# Fitting a nanobody to a strand and helices of a phage protein

A surface that mixes hydrophobic side chains, charges and exposed strand backbone asks a binder to bury the greasy parts without leaving polar groups unpaired. That was the problem at this site on a helix-turn-helix DNA binding domain protein from Caudoviricetes. Every structure and outcome here was computed rather than measured.

Target: MPDRLKVHNVILAVSQREGELVQKRNPHMRNWSIITRERELVGLNIGEWVITETAARGMRDYDGMVRYLTRAEARTRALSKSV

Starting nanobody: QVQLQESGGGLVQAGGSLRLSCAASGTTLSLNNVGWYRQAPGKEREFVAAIFGRGSTLYADSVKGRFTISRDNAKNTVYLQMNSLKPEDTAVYYCAVRELLGDGVQSKIYWGQGTQVTVSS

Predicted starting complex, target first:
Amino acid sequence: MPDRLKVHNVILAVSQREGELVQKRNPHMRNWSIITRERELVGLNIGEWVITETAARGMRDYDGMVRYLTRAEARTRALSKSV
Amino acid sequence: QVQLQESGGGLVQAGGSLRLSCAASGTTLSLNNVGWYRQAPGKEREFVAAIFGRGSTLYADSVKGRFTISRDNAKNTVYLQMNSLKPEDTAVYYCAVRELLGDGVQSKIYWGQGTQVTVSS
């Protein structure tokens, strides 16, 4: 499968460390991408995503990131449906 | 347990207006990302509008300038004001909330049961 078609499930967290703790507590997310900055989302095909309360309350990029994820999720959902 | 209840749908002539409401229990909408989605018969569900935890908004291109999402924190309710309605807007409209990830708890999207909007020519 080409990497440009890979679907990424995403954990939005304030830090890499916080994202790793989420993965430790939720083993089904161990392969999810940990994203701490909006620029890290650019170019990803987004599947599912979650956000920590800490990121939602404190991260400067919060609104931009969730807007991007919402658009990207809609695009990825259409691609997944056509398969 | 999170429950969402949409209301405000109905039959309206093209060019008319409707206001949809999404009332929530079991969660606080002001801390969460809340969206409206719609699904017409035989079509995939599509994104309409969202309001995010810090108040910014996002709209699908097909509704920009006609629809407005807003939140009333005191009533734990999110609204979708739909103006200049077109027959193409006919669909079941769903609200959805993405709960923030809690300690050790997987975040989920919760859906309402939907409200029908029908726009006649």

Numbering is sequential along each chain. In the starting model, the binder's CDR2 lay against helical target residues from Y62 to R71, while CDR3 met the strand from W49 to T52. Each variant was made from the parent sequence, the best design up to that point.

## F52L+D103Q

F52L+D103Q lowered predicted affinity. In the parent, CDR2's F52 rested on target V66, R67 and T70, and CDR3's D103 formed a salt bridge with target R25. The variant could not be placed reliably, so losing either the ring or the charge may have been responsible.

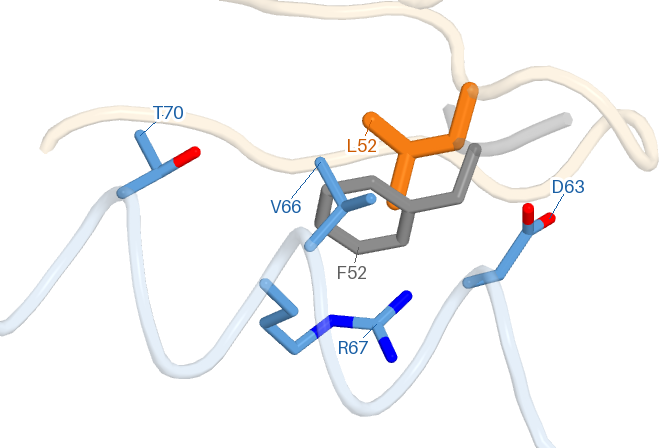
F52L beside target D63, V66, R67 and T70, with the old side chain gray, the new orange and target residues blue. The close-ups each come from a single predicted structure, whose polar contacts are dashed; some don't hold up in repeat predictions, and the text doesn't count them.

## N33F+T57A+R98W

With N33F+T57A+R98W, modelled binding weakened sharply. CDR3's R98 had lain against target W49, hydrogen-bonded to its backbone and paired with E73, a charge tryptophan cannot balance. CDR1's N33 had hydrogen-bonded to target Y62, while CDR2's T57 only grazed R67. No dependable pose emerged.

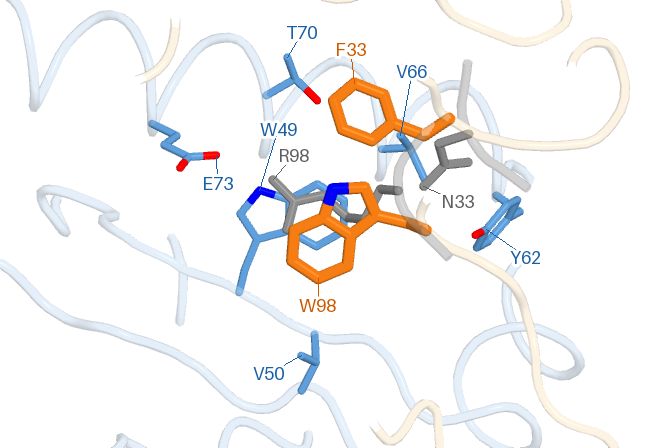
R98W and N33F with target W49, Y62 and E73.

## F52T+L101I

F52T+L101I was expected to make the binder inferior to the parent sequence. CDR3's L101 had nestled against target V22, V50 and T52, its backbone bonded to I51. The new pose was uncertain, but both replacements branch close to the backbone and may have fitted these hydrophobic patches less well.

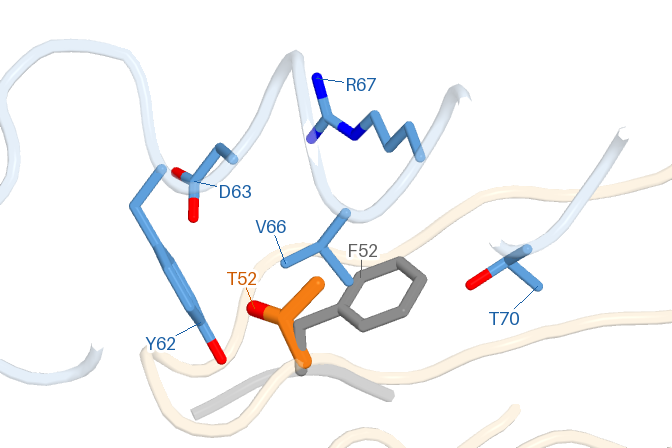
F52T near target V66, R67 and T70.

## R98N+G104R

With R98N+G104R, computed affinity fell, and the binder's position became unclear. Asparagine could not keep the salt bridge to target E73. CDR3's G104 had skimmed target R25, so an arginine there may also have brought like charges together.

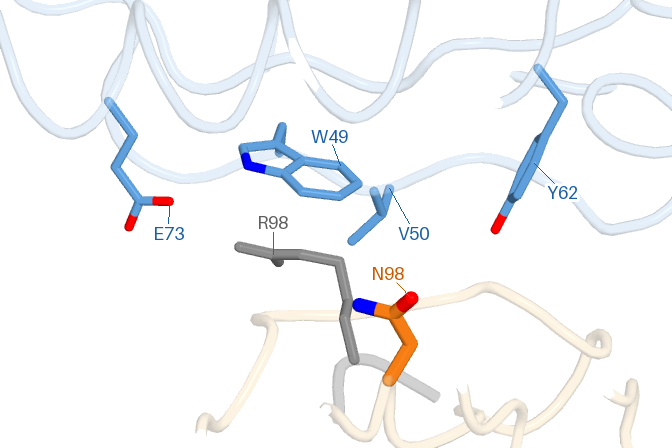
R98N with target W49, V50, Y62 and E73.

## F52Y+R98Y

F52Y+R98Y was predicted to weaken binding greatly, and gave no trustworthy pose. One change added a hydroxyl to the ring facing target V66, R67 and T70; the other removed the charge facing E73. Their effects could not be separated.

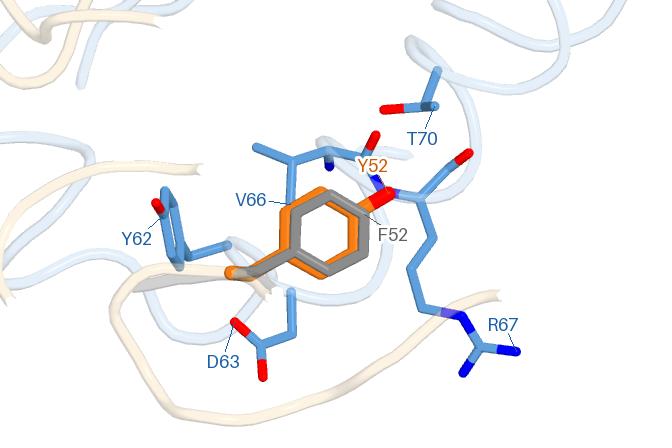
F52Y laid onto the parent's pose, near target V66, R67 and T70.

## F52M+G55K+L101A

F52M+G55K+L101A sent predicted affinity far down. It altered two hydrophobic contacts, binder F52 on the helix and L101 on the strand, and put lysine where CDR2's G55 had brushed target D63. Lost packing was a plausible cause, though no settled pose supported it.

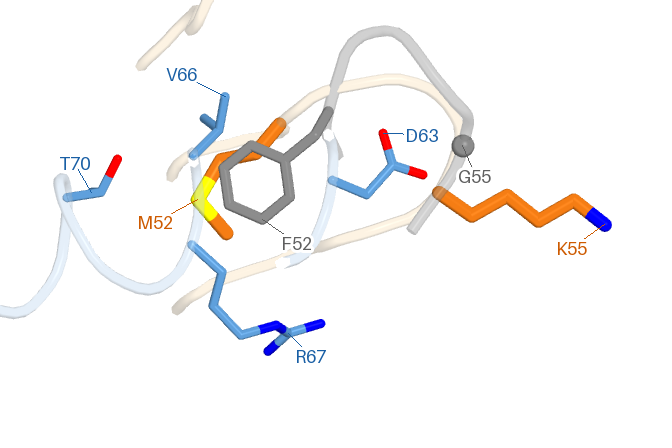
F52M and G55K beside target D63, V66, R67 and T70.

## G53A+R98W+V105L

With G53A+R98W+V105L, modelled binding was much weaker and the pose unresolved. CDR2's G53 and CDR3's V105 had made only glancing contact with target Y62 and N26, respectively. Losing the R98 salt bridge again seemed the simplest explanation.

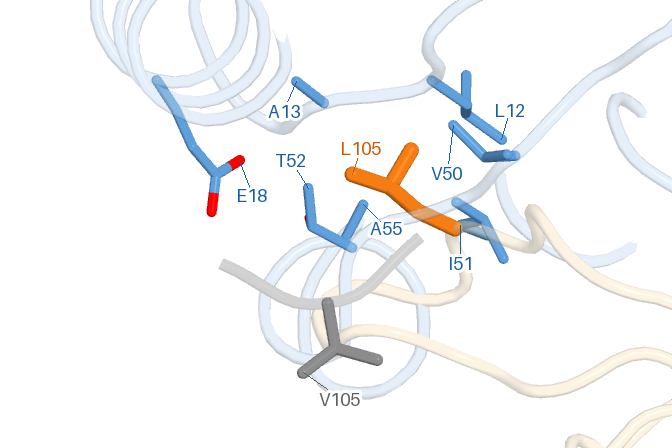
V105L laid onto the parent's pose, near target V50, I51 and T52.

## G104Y+K108R+I109L

G104Y+K108R+I109L was expected to make a binder superior to the parent sequence, and was carried forward. Where glycine had scarcely reached target R25, Y104 covered target M29 and V50 and hydrogen-bonded to N26. Further along CDR3, position 108 still had no steady partner, and 109 traded a light touch on target E73 for one on R77.

The loop also paired differently. Binder L101 lost its backbone bond to target I51, while binder D103, V105 and S107 gained backbone bonds to target E53, I51 and W49, respectively. Strand pairing and added hydrophobic burial probably both helped.

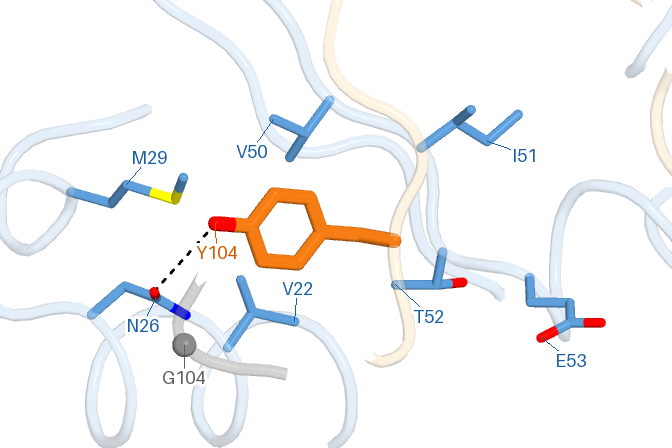
G104Y near target N26, M29 and V50, with the old binder laid onto the new pose.

## S56G+E99R

With S56G+E99R, computed affinity rose greatly, and this became the parent sequence. CDR2's residue 56 gave up its side-chain contacts with target D63 but kept its backbone hydrogen bond. CDR3's residue 99 had no steady contact before or after. Elsewhere, binder V105 and Q106 settled onto target I51 and V50, and target T70 gained a hydrogen bond from binder R98 while losing contact with F52. These shifts did not clearly explain so large a gain.

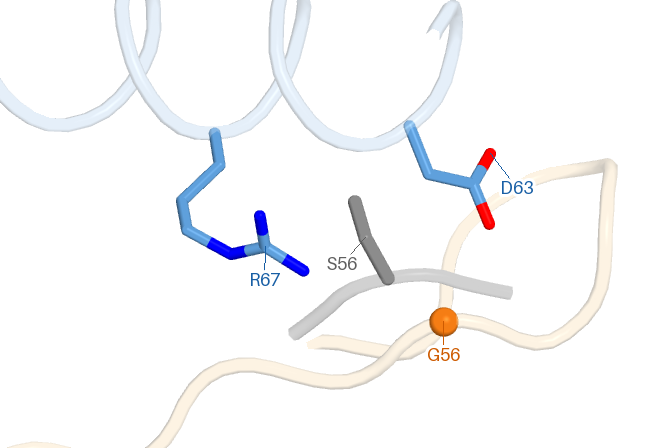
S56G beside target D63 and R67.

## R54N+R98V+Q106L

R54N+R98V+Q106L was predicted to weaken binding severely, leaving no credible placement. CDR2's R54 had contacted target Y62 and D63, and binder Q106 had lain on V50. Valine at 98 could reproduce neither the hydrogen bond to target T70 nor the salt bridge to E73, a likely contributor.

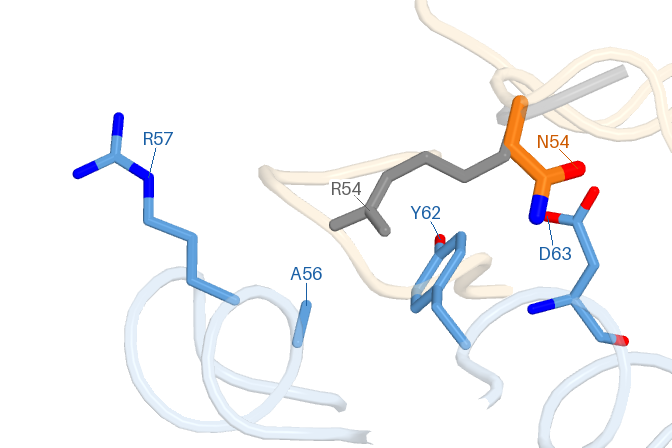
R54N laid onto the parent's pose, near target A56, R57, Y62 and D63.

## F52D+G56W+S107D

F52D+G56W+S107D cut predicted affinity steeply. Binder F52 had rested on target D63, V66 and R67, G56 had bonded to D63, and S107 had contacted target E48 and W49. The pose was indeterminate, but each new aspartate risked repulsion from a target acid, and tryptophan may have crowded CDR2.

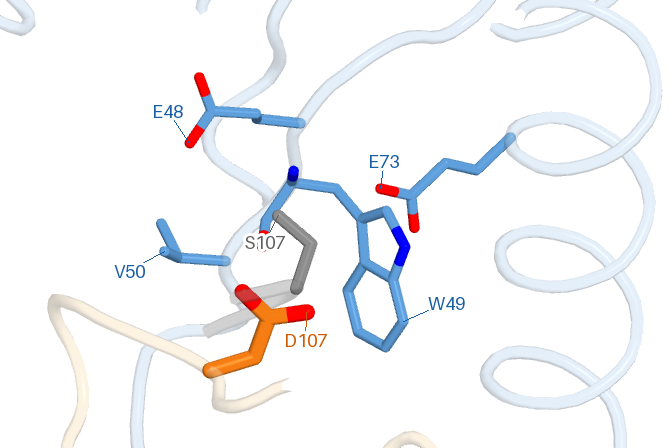
S107D with target E48, W49, V50 and E73.

## Y104N+Q106R+R108Q

With Y104N+Q106R+R108Q, modelled binding weakened. In this parent, binder Y104 lay on target V22 and T52, Q106 lay on V50, and R108 formed a salt bridge with E48. None of the replacements held a steady contact and the binder shifted, suggesting that CDR3's side chains had helped secure it to the strand.

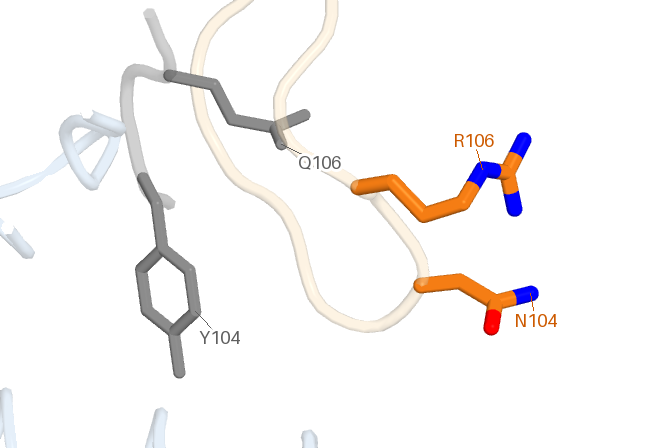
Y104N and Q106R, with the old binder laid onto the new pose and no target residue close enough to draw.

## G56T+L101S

G56T+L101S was expected to leave the binder far inferior to the parent sequence, and its pose was unreliable. Binder G56 had bonded through its backbone to target D63, in a geometry threonine might disfavor. Binder L101 by now only skirted target N26 and M29, though it may have supported its own loop.

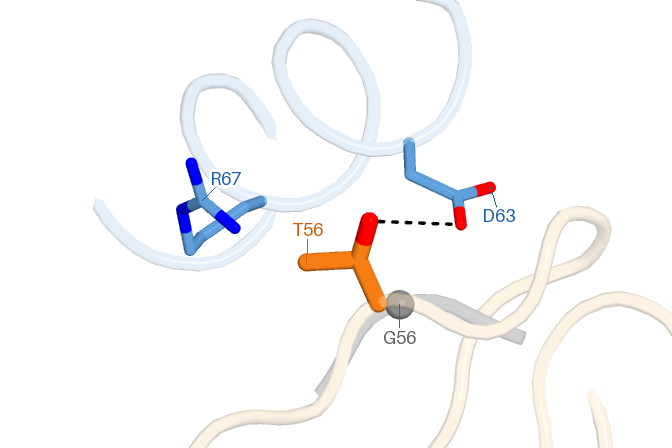
G56T beside target D63 and R67.

## F52K+G53Y+S107A

With F52K+G53Y+S107A, computed affinity dropped steeply, and no convincing complex formed. Lysine replaced the ring beside target R67, inviting repulsion, and tyrosine added bulk where binder G53 had just reached target Y62 and D63. Alanine removed the hydroxyl with which binder S107 had bonded to the backbone of target W49.

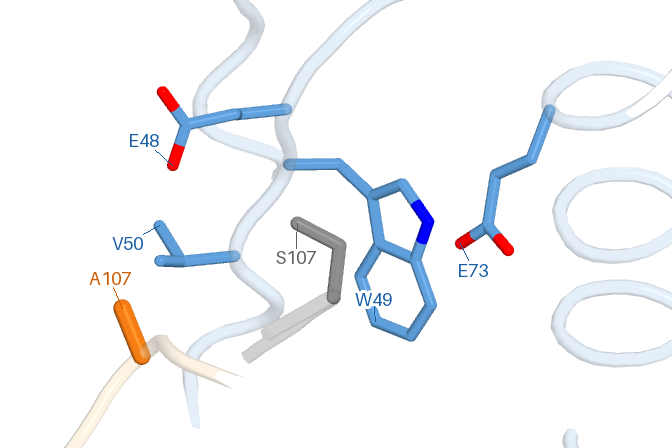
S107A laid onto the parent's pose, near target E48, W49, V50 and E73.

## G53S+L100P+Y104F

G53S+L100P+Y104F was predicted to strengthen binding, and all three changes were kept. Binder F104 retained tyrosine's contacts with target V22 and T52 and added M29, V50 and I51, perhaps because a ring without a hydroxyl is easier to bury. Neither S53 nor CDR3's P100 touched the target steadily. The pose shifted, bringing framework Y37 to target E73 and R77, while binder N33 lost its bond to target Y62.

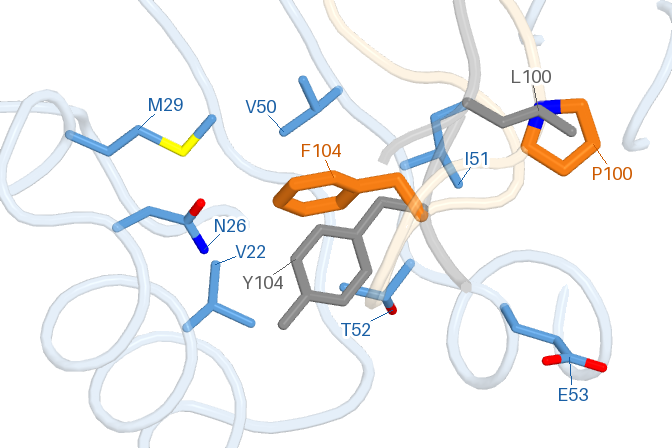
Y104F and L100P with target V22, M29, V50, I51 and T52.

## A50S+R98L+L109V

A50S+R98L+L109V drove predicted affinity far lower and left the pose in doubt. CDR2's A50 and CDR3's L109 had been marginal contacts. Suspicion therefore fell on R98L, since leucine's side chain could bond to neither target E73 nor the backbone of W49.

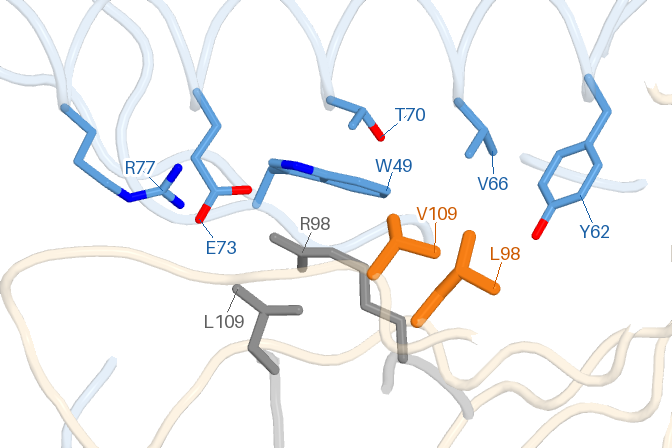
R98L and L109V near target W49, E73 and R77.

## R54P+F104L+R108S

With R54P+F104L+R108S, modelled binding improved, and the variant was adopted. Binder P54 stayed against target D63 without arginine's salt bridge, and L104 kept target V22, V50 and T52 but not M29 or I51. Binder S108 only brushed the target, where arginine had bonded to H28 and E48. The contacts, mostly losses, did not explain the gain.

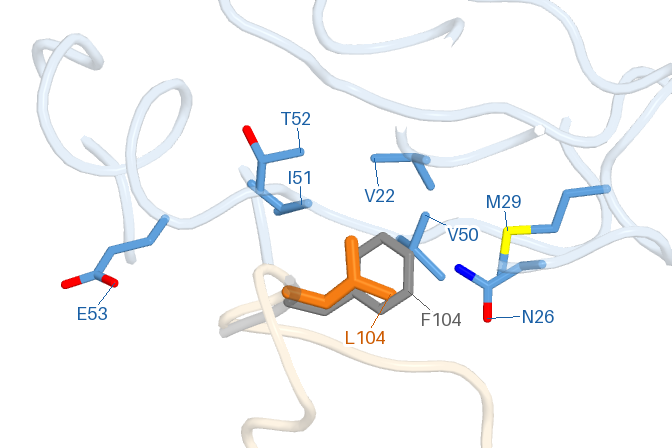
F104L among target V22, M29, V50, I51 and T52.

## The resulting design

The best design carried G53S+R54P+S56G+E99R+L100P+G104L+K108S+I109L. It was predicted to bind far better than the start, with a confidently modelled interface.

Final nanobody: QVQLQESGGGLVQAGGSLRLSCAASGTTLSLNNVGWYRQAPGKEREFVAAIFSPGGTLYADSVKGRFTISRDNAKNTVYLQMNSLKPEDTAVYYCAVRRPLGDLVQSSLYWGQGTQVTVSS

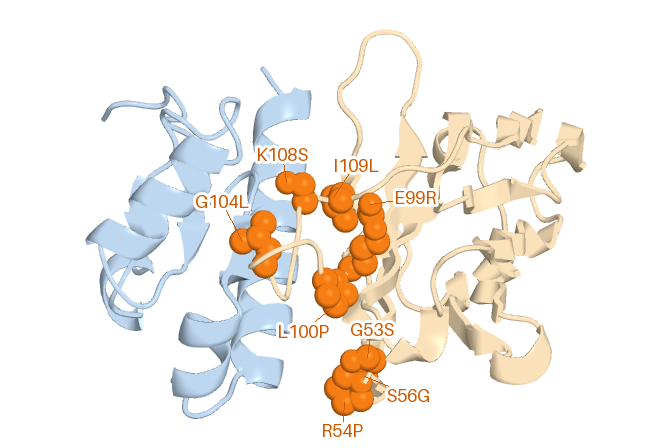
The whole complex, with the target pale blue, the binder pale orange and side chains that differ from the start as orange spheres.

## What the target wanted

The predictions favored a CDR3 paired along the target strand, with the backbones of binder D103, V105 and Q106 bonded to target E53 and I51, and D103's charge facing R25. At binder position 104 they favored a sizeable hydrophobic side chain over target V22, V50 and T52. Tyrosine, phenylalanine and leucine all appeared in gains, and arginine and asparagine in losses.

They also favored keeping binder R98 against target W49 and E73, and binder F52 on target V66, R67 and T70. Every variant replacing either fared worse, although no change was tested alone. Binder L58 and framework Y37, E46 and F47 extended the interface along the helical surface from target T70 to K81.

Glycine was the preferred residue at binder position 56, beside target D63. The models argued against tryptophan or threonine there, against new charges near like charges at the center of the site, and against stripping hydrophobic cover from the strand.